Scientist: The target is antibiotic biosynthesis monooxygenase from Pseudomonadota: MLTLIAYLHAKPEKREALEQILRSLVEPTRLEPDCIDYHFHRSVDDPNLFMFYENWRSRESLDQHLAMPHLANFWEHRLDYLESDVDLQFFEMQSALPVSA

The starting binder is: SNMTMQEKYLFFKGLIEEALDNLEKAKEKLLAVDLSDEELIANLKGFKGATDAKLLIEKDPEERERTKRKKEVIKALIKAVKNN

Co-folded model of the target and the binder:
């Protein structure tokens, strides 16, 4: 299992448009068979900062996701909306998943 | 090198023609698959986006350069669909 944390820092004047674009990615991504978790966040302290918390079955699953057509428009136009380019951080979970009560 | 002028000419010509033939074969496969032009472009743009994502994290200069070349090949394939 591979964890991705993606940080997206909006230009202030583009924040609302970026948020709509990013929110639209959630449903198509969750339908991908190898998507375990895909959660869209806004920072509580910086209204221009967004974050995706993602878990994928494998590196190969994430590579397939990144090549999906539903991400293409974001990647092509992202610099029109972002103050700086996307920050991608990769992790491997070291703790077990919680047991259901 | 002990290569004659003719030997050098044939070597470079052959190398260039081989590269062109491989690209043309890829274009032929692309246009022969049973997908609409719209689907072809959408999927190729997905792979182009993946090269942008890769370049955000890839630090090895050789892998970065290969990824940039991959991006250019994908752009050429998109053009082939649009010009068909």
């Amino acid at each position: 299992m591979l964890t991705l944390i993606a940080y997206l820092h909006a230009k202030p004047e583009k924040r609302e448009a970026l948020e709509q674009i990013l929110r639209s990615l959630v449903e198509p991504t969750r339908l991908e068979p190898d998507c375990i978790d895909y959660h869209f966040h806004r920072s509580v302290d910086d209204p221009n900062l967004f974050m995706f918390y993602e878990n994928w079955r494998s590196r190969e699953s994430l590579d397939q996701h990144l090549a999906m057509p539903h991400l293409a428009n974001f990647w092509e136009h992202r610099l029109d909306y972002l103050e700086s380019d996307v920050d991608l951080q990769f992790f491997e979970m070291q703790s077990a998943l919680p047991v259901s009560a | 090198s002990n290569m004659t002028m003719q030997e050098k000419y044939l070597f470079f010509k052959g190398l260039i023609e081989e590269a062109l033939d491989n690209l043309e074969k890829a274009k032929e496969k692309l246009l022969a698959v049973d997908l609409s032009d719209e689907e072809l472009i959408a999927n190729l743009k997905g792979f182009k986006g993946a090269t942008d994502a890769k370049l955000l994290i890839e630090k090895d200069p050789e892998e970065r350069e290969r990824t940039k070349r991959k991006k250019e090949v994908i752009k050429a394939l998109i053009k082939a669909v649009k010009n068909n």

All structures and effects on binding here are computed, not measured.

The first mutant carries A50S and D52K. In the binder's third helix, A50 rests against target L66 and A67, while D52 touches target W75 and forms a salt bridge with R78. What's the binding verdict?

Colleague: Unfavorable: weaker predicted binding, so the starting design stays the reference. The mutant has no reliable placement on the target. Lysine facing R78 would plausibly turn attraction into repulsion, though serine may contribute too.

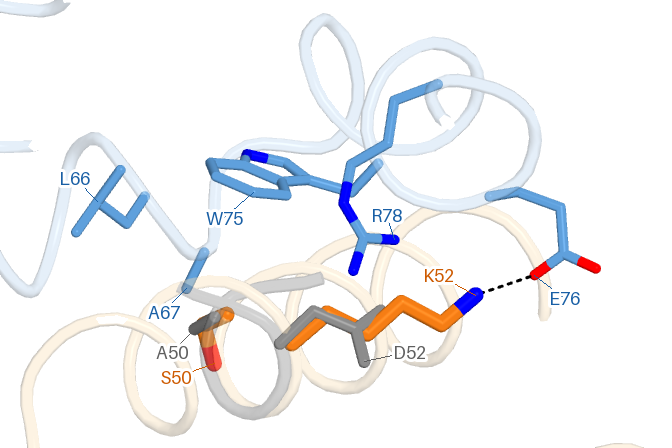
D52K and A50S, with old side chains gray, new ones orange, and target L66, A67, W75, E76 and R78 blue. The close-ups each come from a single predicted structure, whose polar contacts are dashed; the text follows the consensus of the predictions, so the two can differ.

Scientist: Binder N43 only grazes target A67 and P69, and L77, in the fourth helix, has no lasting target contact. Do N43H and L77F improve recognition?

Colleague: Yes, predicted recognition improves greatly, and this becomes the reference. H43 settles against target P69, while F77 stays off the interface. In the binder's first helix, M5 now meets target M68, and Y9 meets Q64 and A67. Histidine's ring may suit the proline, and phenylalanine may adjust the helical bundle, but their effects can't be separated.

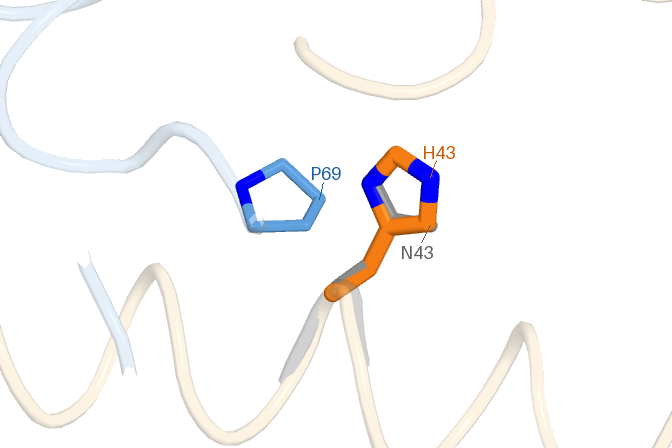
N43H beside target P69.

Scientist: Binder M5 now touches target M68, and A53 sits against L66 and W75. Would M5Y with A53D make a weaker binder?

Colleague: Yes, a much weaker one in the prediction, with no dependable bound arrangement. Burying aspartate's charge between leucine and tryptophan is probably costly, and tyrosine may fit poorly where flexible methionine sits.

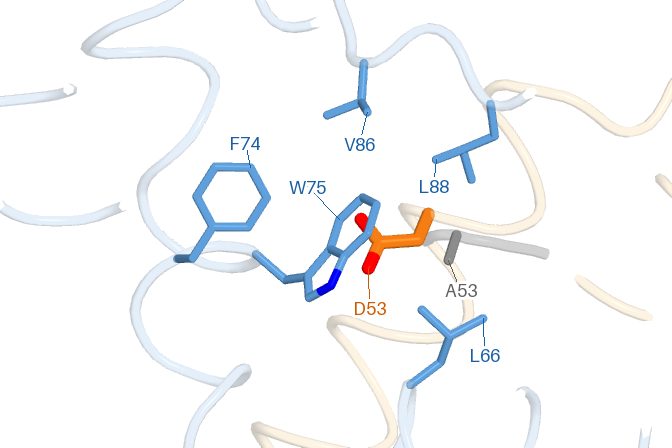
A53D laid onto the reference's pose, with target L66, F74, W75, V86 and L88.

Scientist: Would I regret ordering H43M with D52E? Binder H43 contacts target P69, and D52 contacts W75 and R78.

Colleague: Probably; predicted binding gets far worse, and the binder's position is uncertain. Glutamate keeps the charge, so its extra length may matter, or the loss may come from removing the ring beside P69.

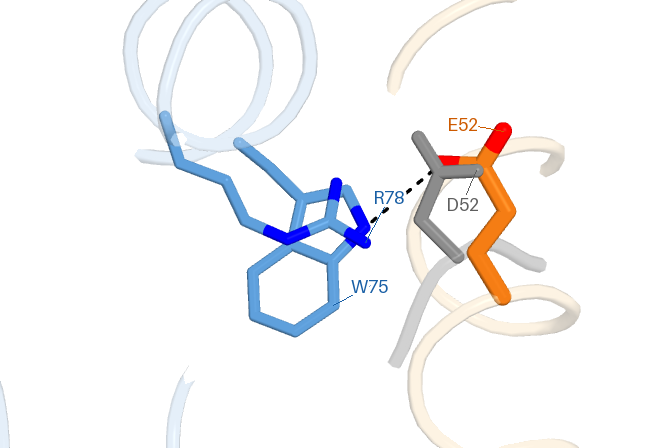
D52E with target W75 and R78.

Scientist: Binder A42 just brushes target P69 and A72, while A50 lies on L66 and A67. What's the verdict on A42F with A50L?

Colleague: Unfavorable: modelled binding is weaker. Yet F42 leans on target P69, L50 reaches D63 as well as L66 and A67, and binder K54 gains a salt bridge to D63. Those contacts don't explain the loss, though the added bulk might strain the fit.

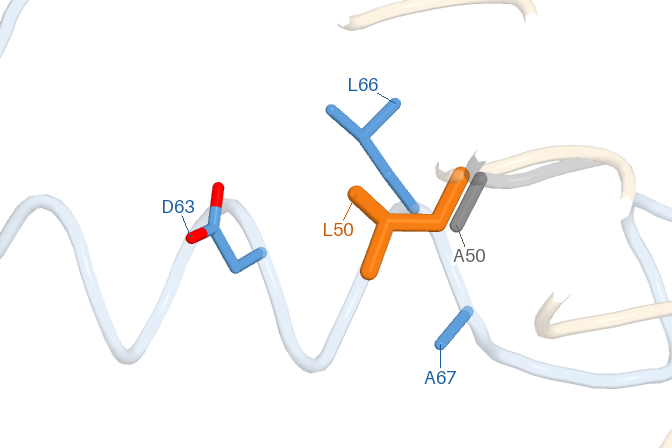
A50L with target D63, L66 and A67.

Scientist: Do Y9R and K45E improve recognition? Binder Y9 lies against target Q64 and A67, and K45 pairs with E76.

Colleague: No, predicted recognition worsens sharply. R9 hydrogen-bonds to the backbone of target A67, but the tyrosine's packing is gone, and binder M5 loses M68. E45 puts a negative charge near target E76, which binder K48 now pairs with. Repulsion and poorer first-helix packing probably outweigh the new bonds.

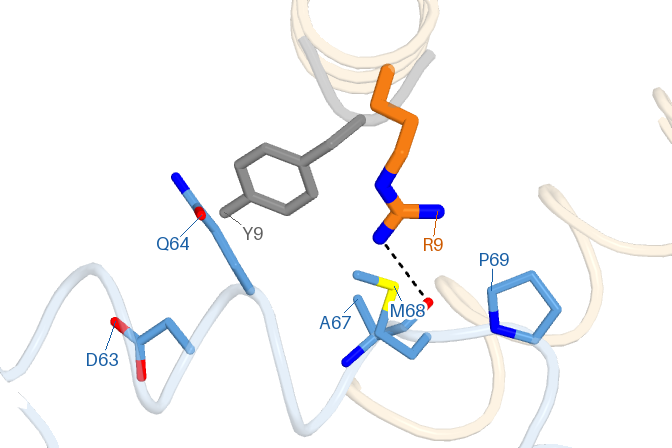
Y9R with target D63, Q64, A67, M68 and P69.

Scientist: Could you tell me whether Y9I with A53E weakens the binder? Y9 covers target Q64 and A67, and A53 meets L66 and W75.

Colleague: It does, by a large predicted margin, and no trustworthy complex emerges. As with aspartate, an acid at position 53 likely suits its nonpolar neighbors badly, although losing the tyrosine ring could also matter.

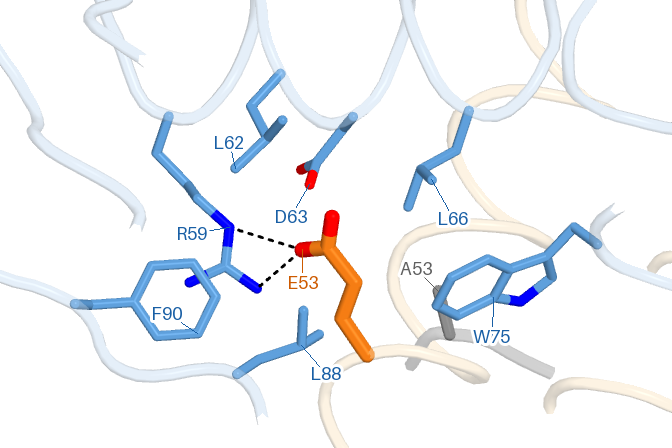
A53E among target residues including L66, W75, L88 and F90.

Scientist: Binder G49 makes only glancing contact with target L66 and W75, and A50 touches L66 and A67. Is G49S with A50E an order I'd regret?

Colleague: Probably; binding is expected to get much worse. S49 hydrogen-bonds to the backbone of target L66 and touches W75. E50 keeps alanine's partners but approaches the negatively charged target D63. Binder K45 loses its bridge to E76, and D52 loses W75. Charge repulsion or crowding may be shifting the helix.

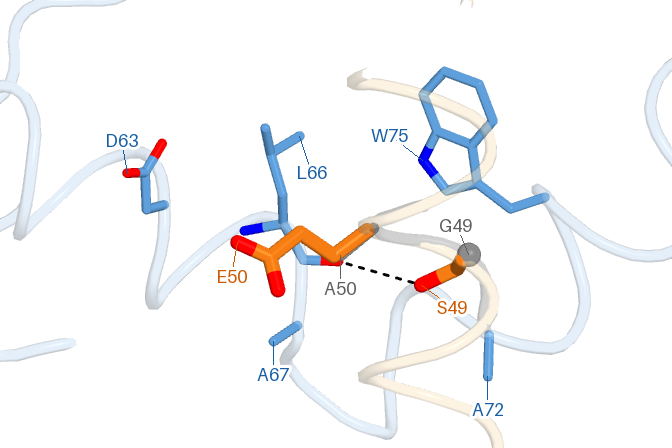
A50E and G49S with target D63, L66, A67, A72 and W75.

Scientist: What's the verdict on G46L with D52Q? Binder G46 skims target L66 through P69 and A72, while D52 engages W75 and R78.

Colleague: Strongly unfavorable for predicted binding, with the docking left unresolved. Glycine may allow a close approach that leucine blocks, and neutral glutamine cannot make the salt bridge to R78. Either could be responsible.

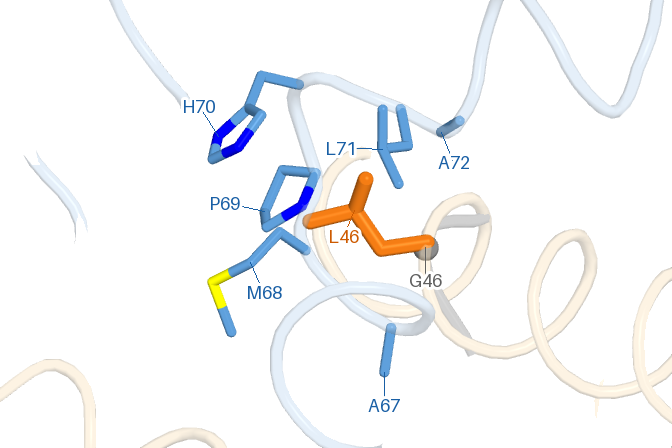
G46L laid onto the reference's pose, with target A67 through A72.

Scientist: Binder F47 rests on target A67, and I57 on the strand residues L88 and F90. Do F47D and I57T give better recognition?

Colleague: No, computed recognition is far worse, and the binder can't be placed reliably. Both changes trade hydrophobic side chains for smaller polar ones, which probably cover these nonpolar surfaces less well.

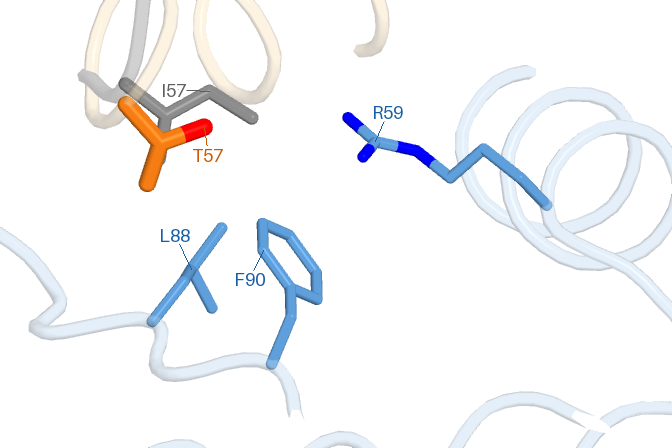
I57T with target R59, L88 and F90.

Scientist: Does A50V with I57S make a weaker binder? A50 adjoins target L66 and A67, and I57 spans L88 and F90.

Colleague: Yes, it is predicted to be much weaker. V50 keeps both partners, but S57 retains only F90, and binder A53 loses L66. Binder Y9 adds contacts with target E60 and D63, and K45 presses against E76. Serine seems too small and polar for the strand patch, and branched valine may nudge the helix away from L66.

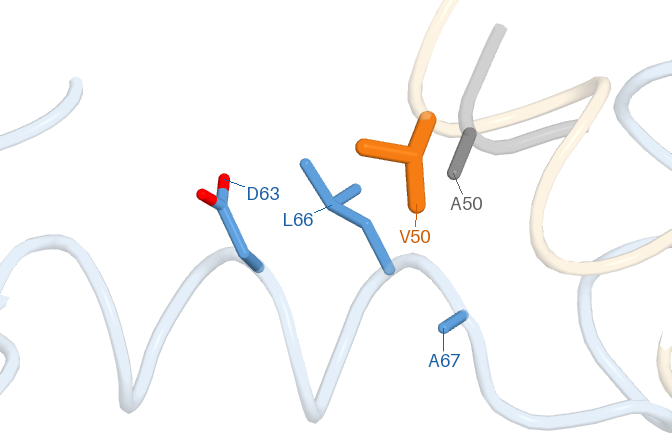
A50V with target D63, L66 and A67.

Scientist: Binder Q6 hydrogen-bonds to target Q64, and A50's methyl group meets L66 and A67. Would I regret ordering Q6K with A50G?

Colleague: Probably; modelled binding falls steeply, with no clear bound position. Lysine may not reproduce the hydrogen bond, while glycine removes the methyl and tends to loosen a helix.

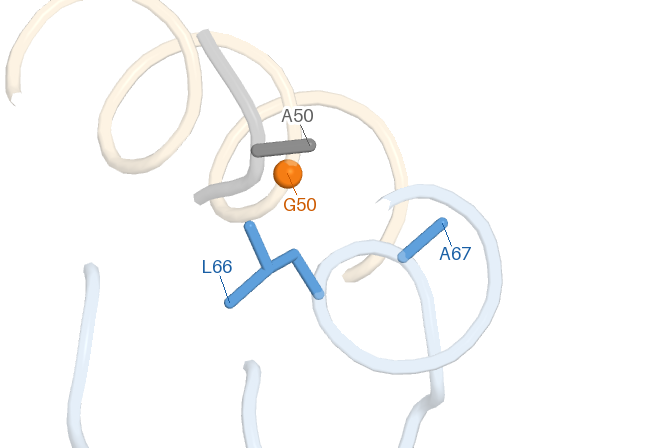
A50G with target L66 and A67.

Scientist: What's the verdict on K45Q with F47Y? Binder K45 bridges to target E76, and F47 contacts A67.

Colleague: Unfavorable: weaker binding is predicted. Y47 still contacts A67, but Q45 merely grazes target A72, and binder K48 takes over the bridge to E76. Binder Y9 loses A67, and D52 loses W75. The substitute bridge or the added hydroxyl may favor a less snug seating.

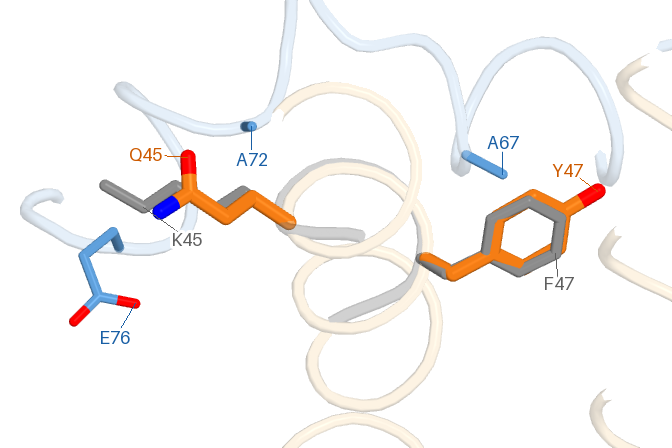
K45Q and F47Y with target A67, A72 and E76.

Scientist: Binder G46 lightly touches target L66 through P69 and A72, and A50 sits one turn along, on L66 and A67. Do G46L and A50T improve recognition?

Colleague: No, predicted recognition is much worse. Neither mutant containing G46L docks convincingly, which fits a shortage of room there, though each carries a second change.

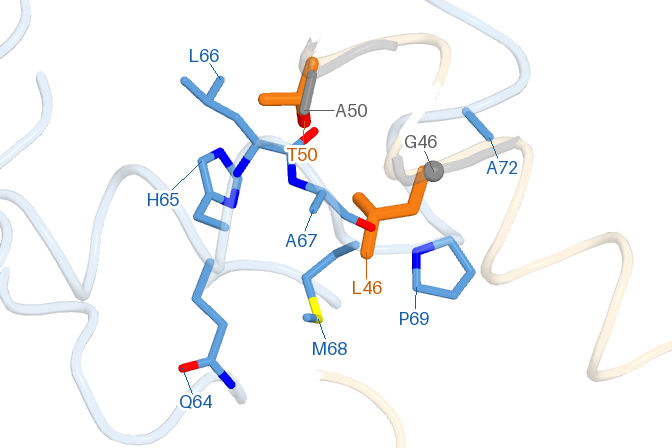
G46L and A50T laid onto the reference's pose, with target Q64 through P69 and A72.

Scientist: I wonder whether A50G with L56K weakens the binder. A50 touches target L66 and A67, while L56 nestles among W75, D85, V86 and L88.

Colleague: Yes, computed binding is far weaker. G50 makes a backbone-to-backbone hydrogen bond with target L66. K56 forms a salt bridge with D85 and bonds to V86's backbone, but gives up W75 and L88. Binder Y9 also loses A67, I57 loses L88, and D52 loses its bridge to R78. The new polar bonds apparently don't repay those losses.

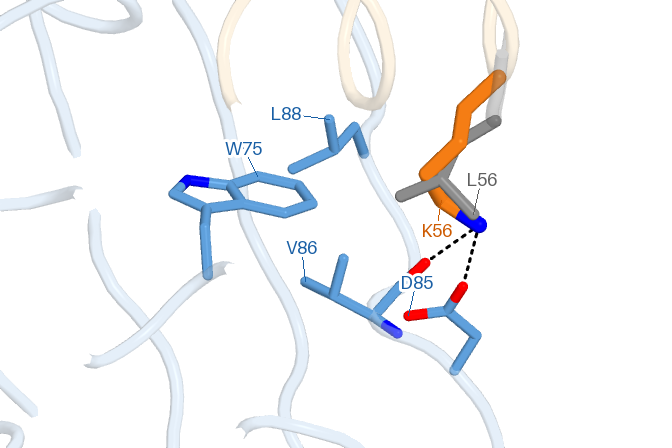
L56K with target W75, D85, V86 and L88.

Scientist: Binder T67, in the fourth helix, and N84, at the chain's end, make no consistent target contact. Would I regret ordering T67I with N84Q?

Colleague: No, predicted binding improves, and this becomes the reference. Neither new residue holds a target contact, so the interface doesn't explain the gain. Isoleucine favors helices more than threonine does and might steady the fold, but the two changes aren't tested apart.

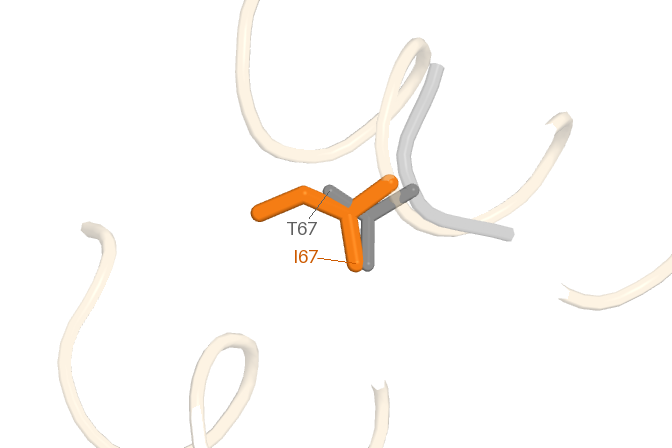
T67I, with no target residue near enough to draw.

Scientist: What's the verdict on F47L with A50V? Binder F47 lies against target A67, and A50 against L66 and A67.

Colleague: Unfavorable: much weaker predicted binding. L47 keeps A67, and V50 adds target D63. Binder Y9 also gains D63 and A42 gains P69, but A53 loses L66. That loss appears in both A50V mutants, suggesting that valine props the helix away, though removing the aromatic ring may also cost something.

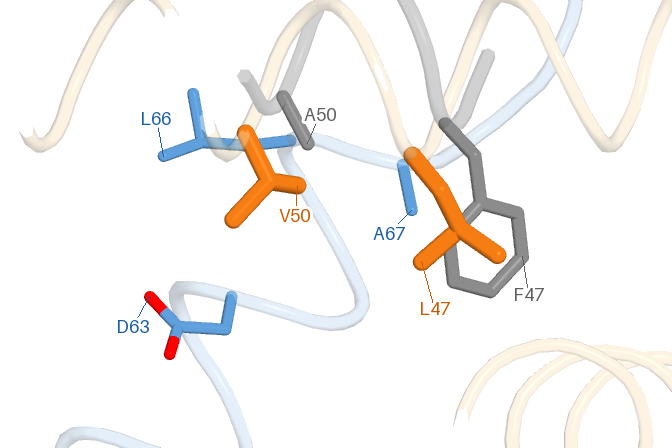
A50V and F47L with target D63, L66 and A67.

Scientist: Which design comes out best?

Colleague: The one carrying N43H, L77F, T67I and N84Q. It is predicted to bind far better than the start, with a confidently modelled interface: SNMTMQEKYLFFKGLIEEALDNLEKAKEKLLAVDLSDEELIAHLKGFKGATDAKLLIEKDPEERERIKRKKEVIKAFIKAVKNQ

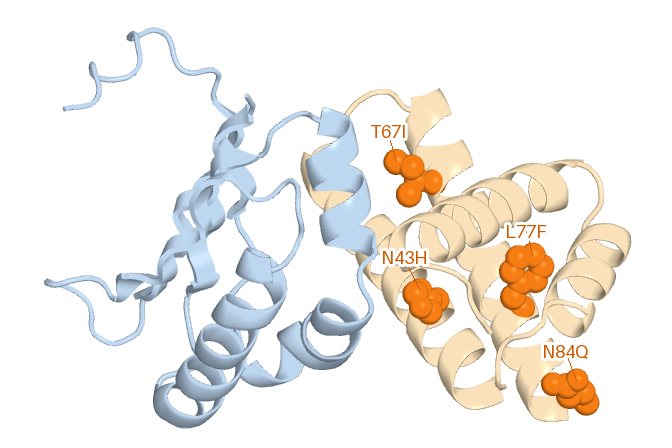
The whole final complex, with the target pale blue, the binder pale orange, and side chains that differ from the start as orange spheres.

Scientist: So what does this target want from a binder?

Colleague: The predictions favor a closely seated third helix, with small binder residues G46, G49, A50 and A53 facing the surface around target L66, A67 and W75. Larger hydrophobic side chains flank them: binder F47 on target A67, L56 on W75, D85 and V86, and I57 on L88 and F90. Binder H43 offers a ring to target P69, while K45 and D52 complement the charges of target E76 and R78.

The binder's first helix extends the interface. M5 meets target M68, Q6 hydrogen-bonds to Q64, Y9 covers Q64 and A67 and bonds to E60, and K13 forms a salt bridge with E60.

Because the changes come in pairs, rules for single positions remain inferences. Still, the predictions favor keeping alanine at binder position 50 and avoiding bulk at 46, acids at 45, 47, 50 and 53, replacements for D52, and polar residues at 56 and 57. They leave room for gains away from the interface, and they favor preserving its close nonpolar fit over adding contacts that disturb it.